Design review of a nanobody against an actinomycete acyl carrier protein

A phenylalanine on a helix near the target's C-terminus was the most distinctive residue of this site. Around it lay a second phenylalanine, a short glycine-leucine-valine loop, and a mix of acidic residues and histidines. The target was an acyl carrier protein from Actinomycetes, and the binder was a nanobody (VHH) of 121 residues. Every structure and binding outcome described here came from computation, and none was measured.

Target sequence: MATENTEPDKADTGPGTDPPPRPPQSHEEKVIAGIWAELLGVPDPPADVSFFQLGGYSLSLMRVGARLQEHFGLVVPIPDLFENVTVEAQAALVEKLFDQQLTELGE

Starting design: QVQLQESGGGLEQPGGSLRLSCATSGVGIRIITMGWYRQAPGKQRELVATFPNLGDTKYADFVEGRFTISRDNAKNTVYLQMNGLRPEDTAVYYCHAKVVTKSDFAQRDYWGQGTQVTVSS

Predicted starting complex, target first:
Amino acid sequence: MATENTEPDKADTGPGTDPPPRPPQSHEEKVIAGIWAELLGVPDPPADVSFFQLGGYSLSLMRVGARLQEHFGLVVPIPDLFENVTVEAQAALVEKLFDQQLTELGE
Amino acid sequence: QVQLQESGGGLEQPGGSLRLSCATSGVGIRIITMGWYRQAPGKQRELVATFPNLGDTKYADFVEGRFTISRDNAKNTVYLQMNGLRPEDTAVYYCHAKVVTKSDFAQRDYWGQGTQVTVSS
């Protein structure tokens, strides 16, 4: 019986130990993830995975935008929505829009 | 800190009118909705009317077209015009605001101290 002490790791792509997707952490990320879960039927969406990879499509993303506007009291431009397609990106978008629209609405 | 200040309550005769005002102050806030609730002695607080930032105003069924909610966005002030007052409208009226603050982007509810409306029989 021959003994081999070296084992190649290349080409072997069995079940990995890839890092798990990042869960939502901030309050706004958790709100956004909840909206996604309801609209997509996907429990606990990760914060760093694309809406479209989770089964979303253009109309459902526009429905996400409407829910963001309702929850945060913001105007969410459609181009910004399509440029920010993860929970974490949408949370950052919400923060940015909040700052911009505070100035436009007074206090 | 968010503060709500109501005014305009008082004593009126049946069929009379009153106009309630509620001013909202605070820094770094976005108002989601404002509204009026009322509470008569021995009863639970109940919705009268809401004025959301997005969407349509809503009224409780008992309003029956007698009250009108309106908003002055420049002053962050909401009004309740109360016409055709009845003795059963006697209650403390509370202003309500649901807001989002820049500090954590969480929705929070704020309430005023209340203003008494009394309609004599």

Residues were numbered sequentially along each chain, without an antibody numbering scheme. In the starting model, the binder's CDR3 set Val100, Lys102 and Phe105 against that helical phenylalanine, target Phe98, while binder Gln107 hydrogen-bonded to the backbone of target His71. Arg30 and Ile32 in CDR1 and Leu54 in CDR2 completed the binding surface. Each variant was built on the best design so far, called the incumbent, and compared with it.

Variant R30Y behaved as a compromised binder in the prediction. The binder's Arg30 had hydrogen-bonded to the backbone of target Gly73 and lain against Leu74, Phe98 and Leu102. With tyrosine there, the complex could not be modelled reliably, so the new contacts were unknown. A rigid ring may have been unable to follow the path that the flexible arginine took between the target's loop and helix. The starting design remained the incumbent.

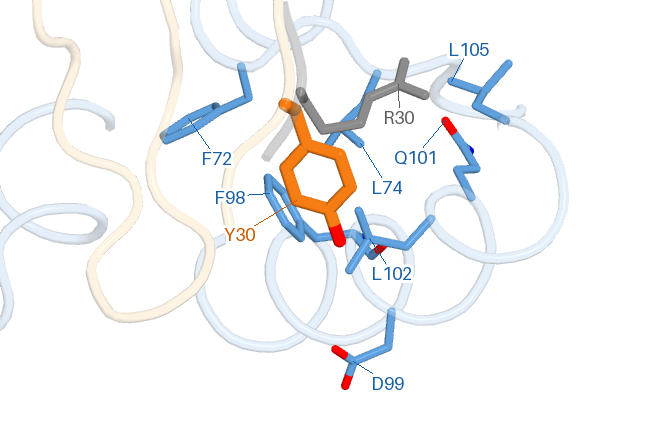
R30Y laid onto the earlier design's pose near target Leu74, Phe98 and Leu102, with the old side chain in gray, the new one in orange and target residues in blue. Dashes in these pictures mark polar contacts in a single prediction; the text counts only contacts that most of the models share.

Introducing R30F was predicted to lower binding to the target sharply. Phenylalanine had no side-chain donor to replace the arginine's hydrogen bond to target Gly73, and no dependable binding mode emerged. Together with the tyrosine result, this suggested that the hydrophobic surface of target Leu74 and Phe98 did not readily accept an aromatic ring from this CDR1 position.

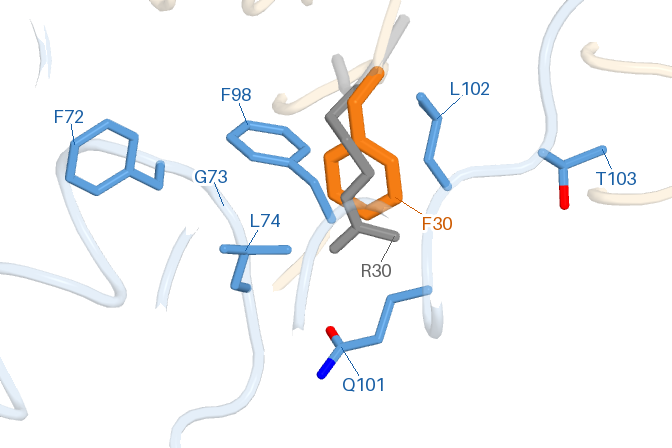
R30F among target Gly73, Leu74, Phe98 and Leu102.

K102D made computed binding far weaker. In CDR3, Lys102 had rested on target Phe98 and Asp99 and formed a salt bridge with the latter. The variant could not be placed with confidence, but the chemistry offered a likely explanation: aspartate removed the long aliphatic stem and brought a negative charge toward an acidic stretch of helix.

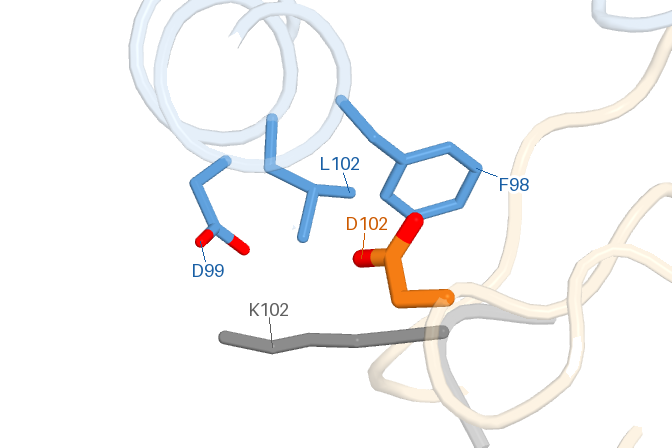
K102D superimposed on the earlier pose, with target Phe98, Asp99 and Leu102.

Variant F105T was modelled as a severely compromised binder. The binder's Phe105, also in CDR3, had lain against target Glu28, Glu95 and Phe98, spanning parts of two helices. Threonine gave no trustworthy complex. Its short, branched, partly polar side chain probably could not cover the surface that the ring had occupied.

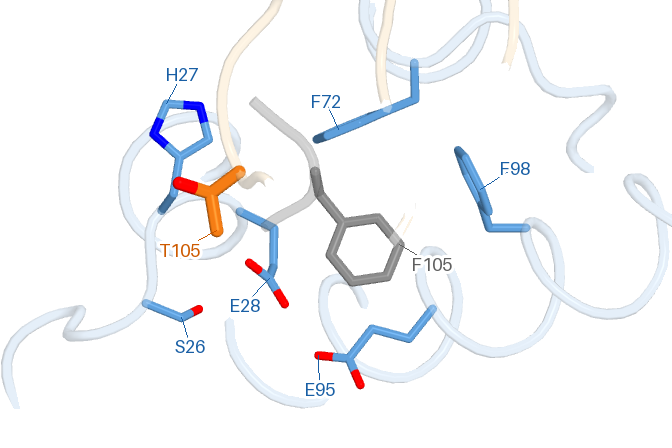
F105T laid onto the earlier pose beside target Glu28, Phe72, Glu95 and Phe98.

Introducing D104Y was expected to reduce binding greatly. Asp104 in CDR3 had only grazed target His27 and Glu28, and the position of the tyrosine remained uncertain. Such light contacts did not explain so large a loss. The aspartate might have helped to shape its own loop, although nothing here tested that.

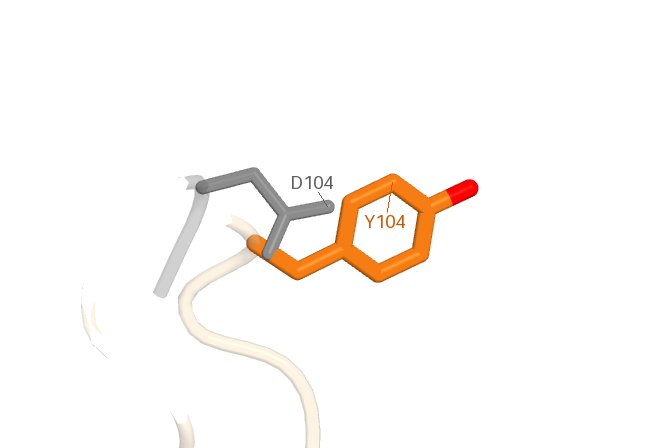
D104Y in close-up, with no target residue near enough to be drawn.

I32M made predicted binding much weaker. Ile32 in CDR1 had sat against target Phe72, whereas the methionine variant found no convincing placement. Both side chains were hydrophobic, so the difference more likely lay in shape, with a compact, branched residue giving way to a longer and more mobile one.

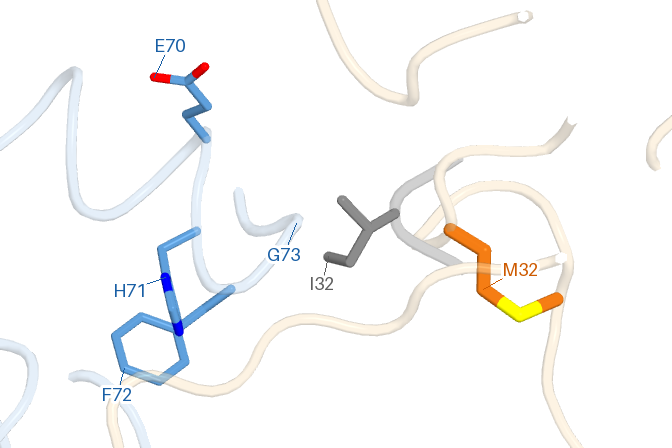
I32M overlaid on the earlier pose, next to target Glu70, His71, Phe72 and Gly73.

Variant G28S came out of the computation as a far poorer binder. Gly28 in CDR1 had made only glancing contact with target Phe98 and Leu102, and no reliable contacts could be assigned to serine. Because glycine can adopt backbone angles and fit spaces that other residues cannot, even this small side chain may have disturbed the loop.

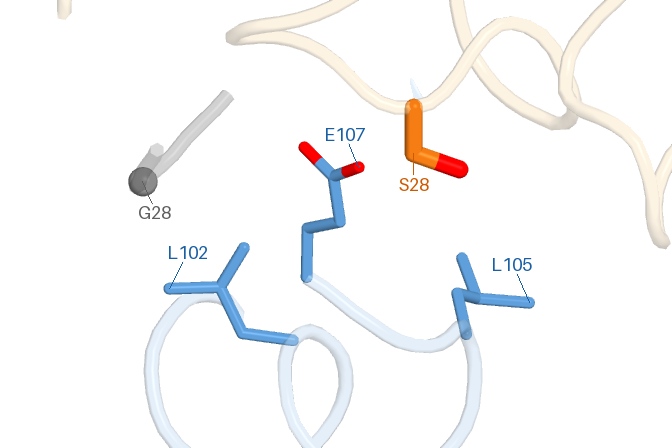
G28S placed on the earlier pose, with target Leu102, Leu105 and Glu107.

Introducing G26Y+R30L+V100L was predicted to lower binding steeply. In the binder, Gly26 had brushed target Glu107, Arg30 had bonded to the backbone of target Gly73, and Val100 had nestled against target Phe72 and Phe98. The variant's arrangement was unresolved. Leucine at position 30 could not supply the hydrogen bond, and leucine at position 100 might have crowded the target's rings, but no single swap could be blamed.

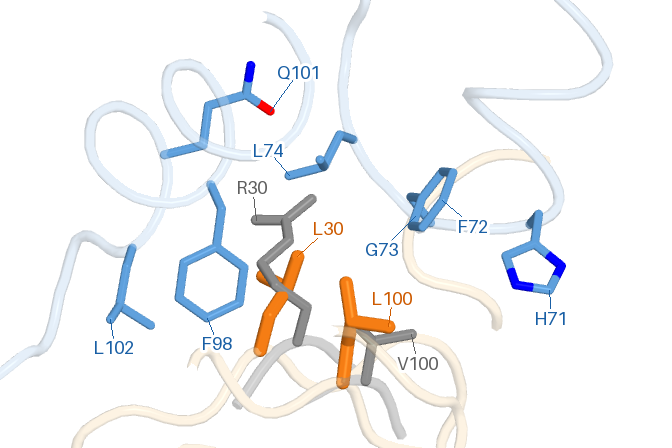
R30L+V100L with target Phe72, Gly73, Leu74 and Phe98.

G28Y+I32L+F105V made modelled binding far weaker. These swaps put a large ring at a CDR1 glycine, moved the branch point of the residue touching target Phe72, and shortened the CDR3 side chain that had reached target Glu28, Glu95 and Phe98. No credible complex resulted. Each position had already suffered from a different single swap, so any or all could have contributed.

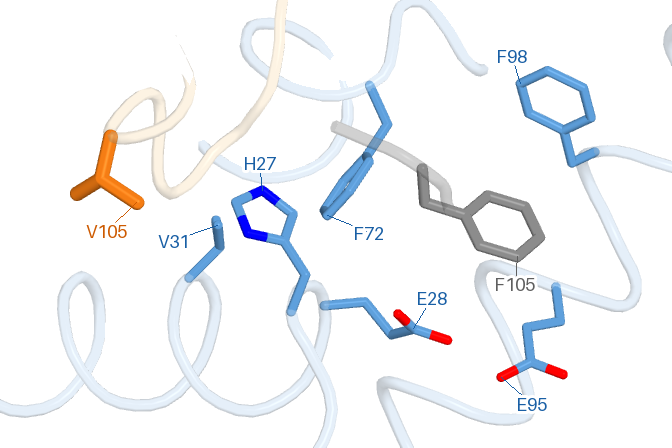
F105V laid onto the earlier pose among target Glu28, Val31, Phe72, Glu95 and Phe98.

Variant I29A+I32Y+A106R behaved as a badly compromised binder in the modelling. The binder's Ile29 had lightly touched target Phe98 and Leu102, its Ile32 had leaned on target Phe72, and its Ala106 in CDR3 had just reached target His27. None of the replacements could be located with confidence. Trimming one CDR1 isoleucine and enlarging the other may have reshaped that loop, but their effects could not be separated from the arginine's.

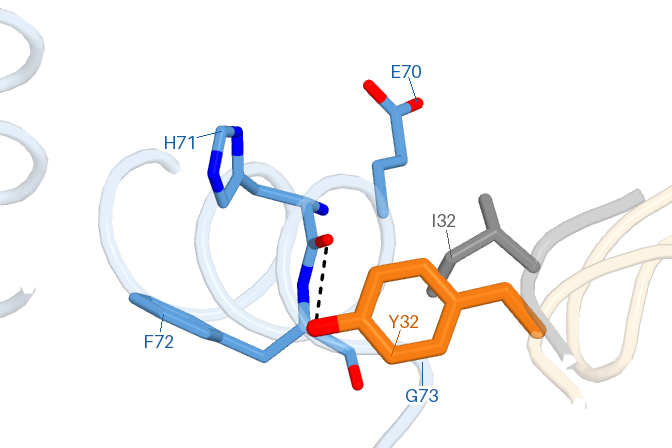
I32Y beside target Glu70, His71, Phe72 and Gly73.

Introducing G28P was computed to cut binding substantially. The glycine's faint contacts with target Phe98 and Leu102 gave way to an ill-defined complex. Proline restricts the backbone and lacks an amide hydrogen, and its poor showing alongside serine supported the inference that CDR1 relied on the small size or conformational freedom of Gly28.

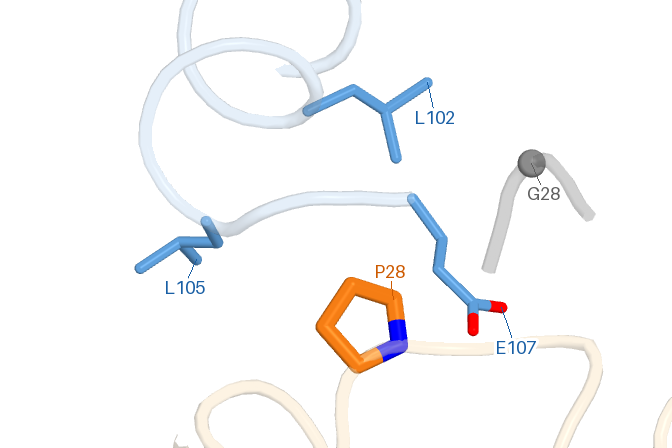
G28P superimposed on the earlier pose near target Leu102, Leu105 and Glu107.

G28A+R30E+N53Q made expected binding much weaker. The variant added a methyl group at binder Gly28, reversed the charge of the residue bonded to target Gly73, and lengthened Asn53 in CDR2, which had only skimmed that same target glycine. Its contacts could not be established. Glutamate could not normally donate a hydrogen bond to a backbone carbonyl, but losing Gly28 was just as plausible a cause. The starting design was still the incumbent.

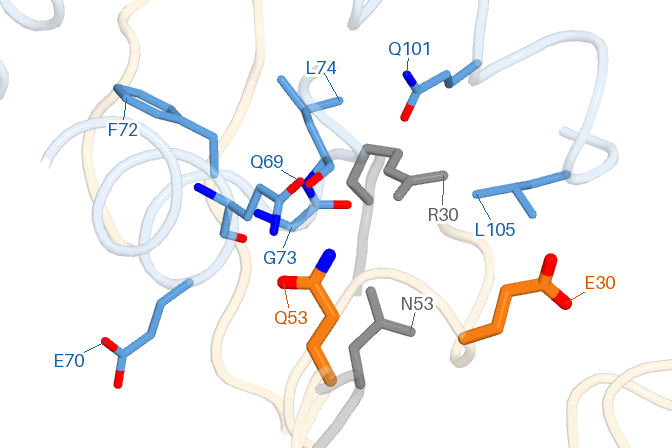
R30E+N53Q laid onto the earlier pose, with target Gln69, Phe72, Gly73 and Leu74.

Variant K102R behaved as an improved binder in the prediction. Lysine at this CDR3 position had formed a salt bridge with target Asp99. Arginine kept that bridge and the contact with target Phe98, and also reached target Glu95 to form another salt bridge. Its broad guanidinium group probably suited carboxylates lying about one helical turn apart, a reading consistent with the loss predicted for aspartate. K102R was carried forward in the new incumbent.

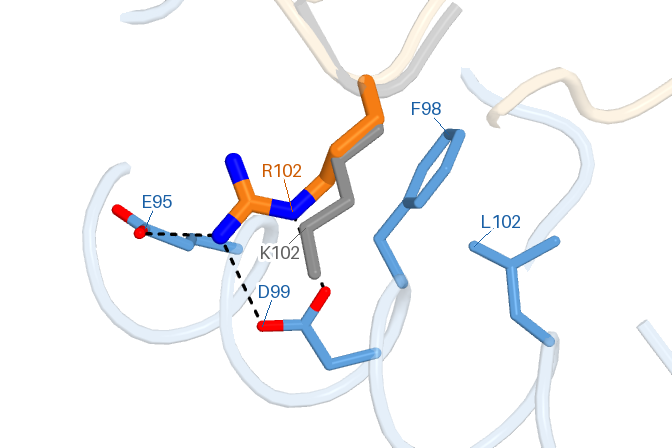
K102R with target Glu95, Phe98, Asp99 and Leu102.

Introducing G26F+R30G+F105N was predicted to lower binding far below that of the incumbent. In that design, binder Gly26 had no persistent target contact, while Arg30 bonded to target Gly73 and lay on Leu74, Phe98 and Gln101. Binder Phe105 covered target Glu28, Phe72, Val94, Glu95 and Phe98. The variant yielded no reliable structure of the complex. Stripping nonpolar bulk from both positions 30 and 105 was a likely cause, though the ring at position 26 could also have mattered.

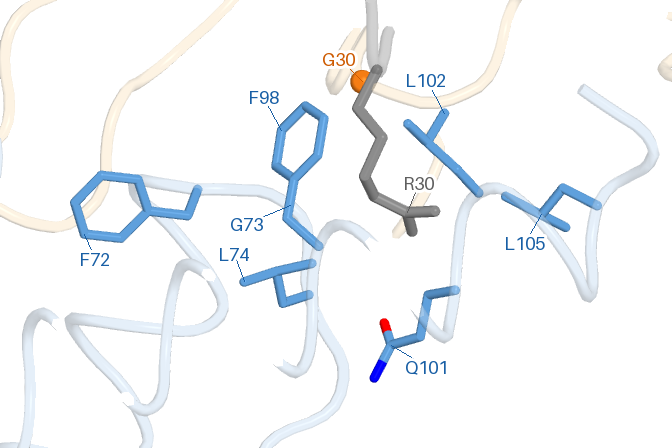
R30G overlaid on the earlier pose near target Gly73, Leu74, Phe98 and Gln101.

R30F, now tried alongside Arg102, made computed binding far weaker. The binder again gave up its hydrogen bond to target Gly73, and the phenylalanine could not be confidently placed on the surface that Arg30 had covered. The added salt bridge in CDR3 evidently did not make a ring acceptable in this part of CDR1, and the swap was dropped.

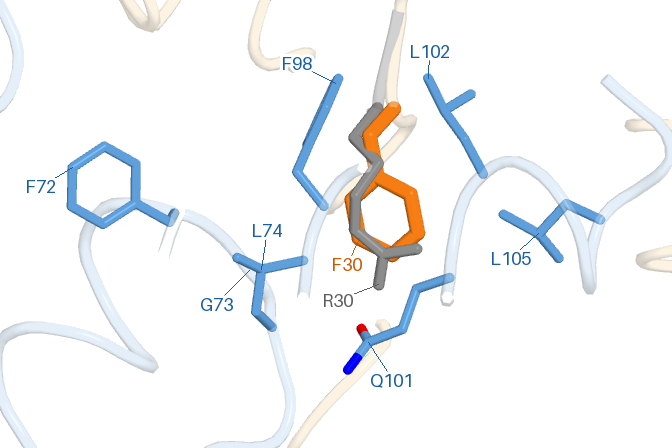
R30F beside target Phe72, Gly73, Leu74, Phe98 and Gln101.

Variant L54F was modelled as an improved binder. Leu54 in CDR2 had rested only on target Gln69. Phenylalanine kept that contact and extended across the target's loop residues Gly73, Leu74 and Val75, probably because its broad, flat ring could cover nonpolar surface beyond the leucine's reach. Elsewhere, binder Gln107 gained a hydrogen bond to target His71, so a small resettling of the interface may also have helped. The incumbent now carried L54F+K102R.

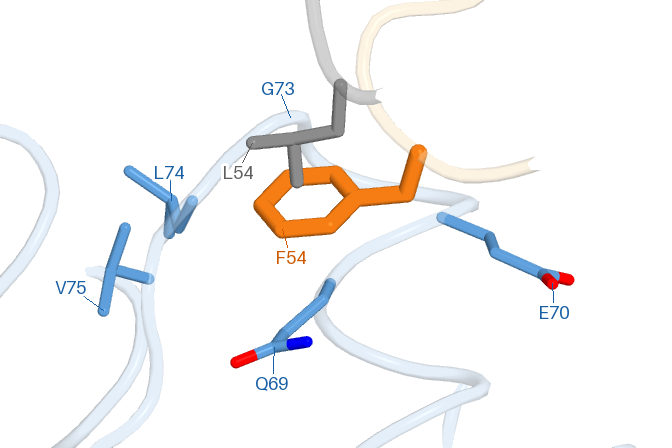
L54F with target Gln69, Gly73, Leu74 and Val75.

Introducing R30I+F105M+A106R was predicted to raise binding to the target. In CDR1, Ile30 lost the arginine's hydrogen bond to target Gly73, but stayed against Leu74 and Phe98 and also pressed on Gly73 and Gln101. In CDR3, Met105 kept the phenylalanine's contacts with target Glu28, Phe72 and Phe98, gave up those with Val94 and Glu95, and hydrogen-bonded through its own backbone to target His27. Binder Arg106 lay against that histidine and hydrogen-bonded to it, where alanine had scarcely touched it.

The new hold on target His27 may have outweighed the lost contacts while isoleucine and methionine kept the hydrophobic patch covered. None of these swaps was tried alone, however, and A106R had also appeared in a variant predicted to bind far worse, so the gain could be credited only to the combination. All three were carried forward.

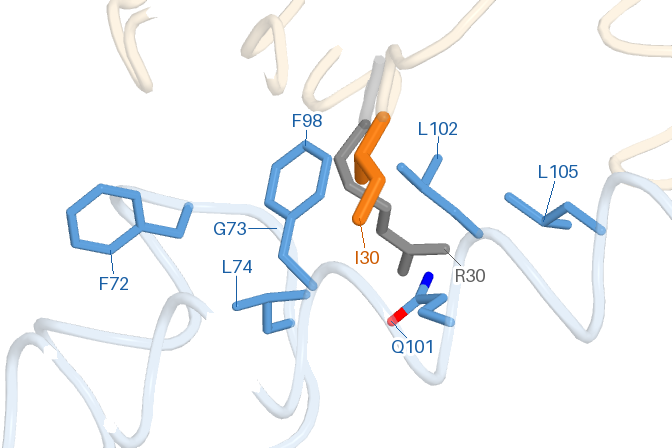
R30I among target Gly73, Leu74, Phe98 and Gln101.

The best design overall was R30I+L54F+K102R+F105M+A106R. Its predicted binding was far better than that of the starting design, and its interface was modelled with confidence.

Final design: QVQLQESGGGLEQPGGSLRLSCATSGVGIIIITMGWYRQAPGKQRELVATFPNFGDTKYADFVEGRFTISRDNAKNTVYLQMNGLRPEDTAVYYCHAKVVTRSDMRQRDYWGQGTQVTVSS

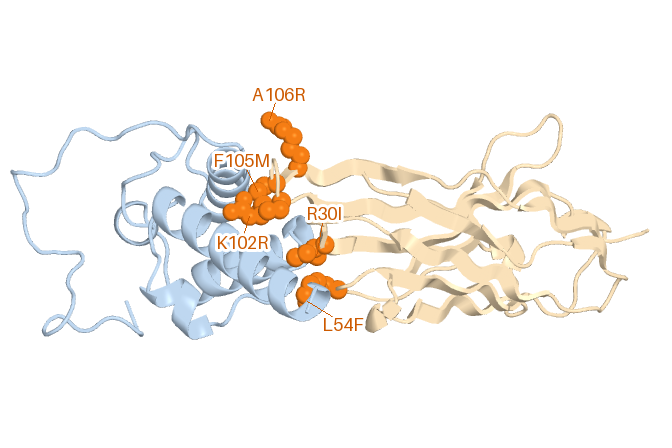
The whole final complex, with the target in pale blue, the binder in pale orange and the side chains that differ from the start as orange spheres.

Taken together, the predictions favored a binder that covered target Phe98, Phe72 and Leu74 with well-fitted nonpolar surface, supplied in the final design by positions 30, 100 and 105. Position 30 suited arginine or, in combination with other swaps, isoleucine, so the hydrogen bond to target Gly73 was dispensable in at least one setting. Position 100 stayed valine, and position 105 suited a large hydrophobic residue, either phenylalanine or, in that same combination, methionine. Around this core, the models favored an aromatic ring at position 54 over the target's Gly73 to Val75 loop, and arginine at position 102 facing target Glu95 and Asp99. The hydrogen-bonding side chains of binder Arg106 and Gln107 engaged target His27 and His71, respectively.

The predictions disfavored aromatic rings at binder position 30, negative charge at 102 and short side chains at 105. They also favored keeping Gly28, Ile32 and Asp104. None of these was among the main contacts of the final interface, yet every single swap tried at them brought a large loss in predicted binding, so light contact with this target was a poor guide to which residues were safe to change.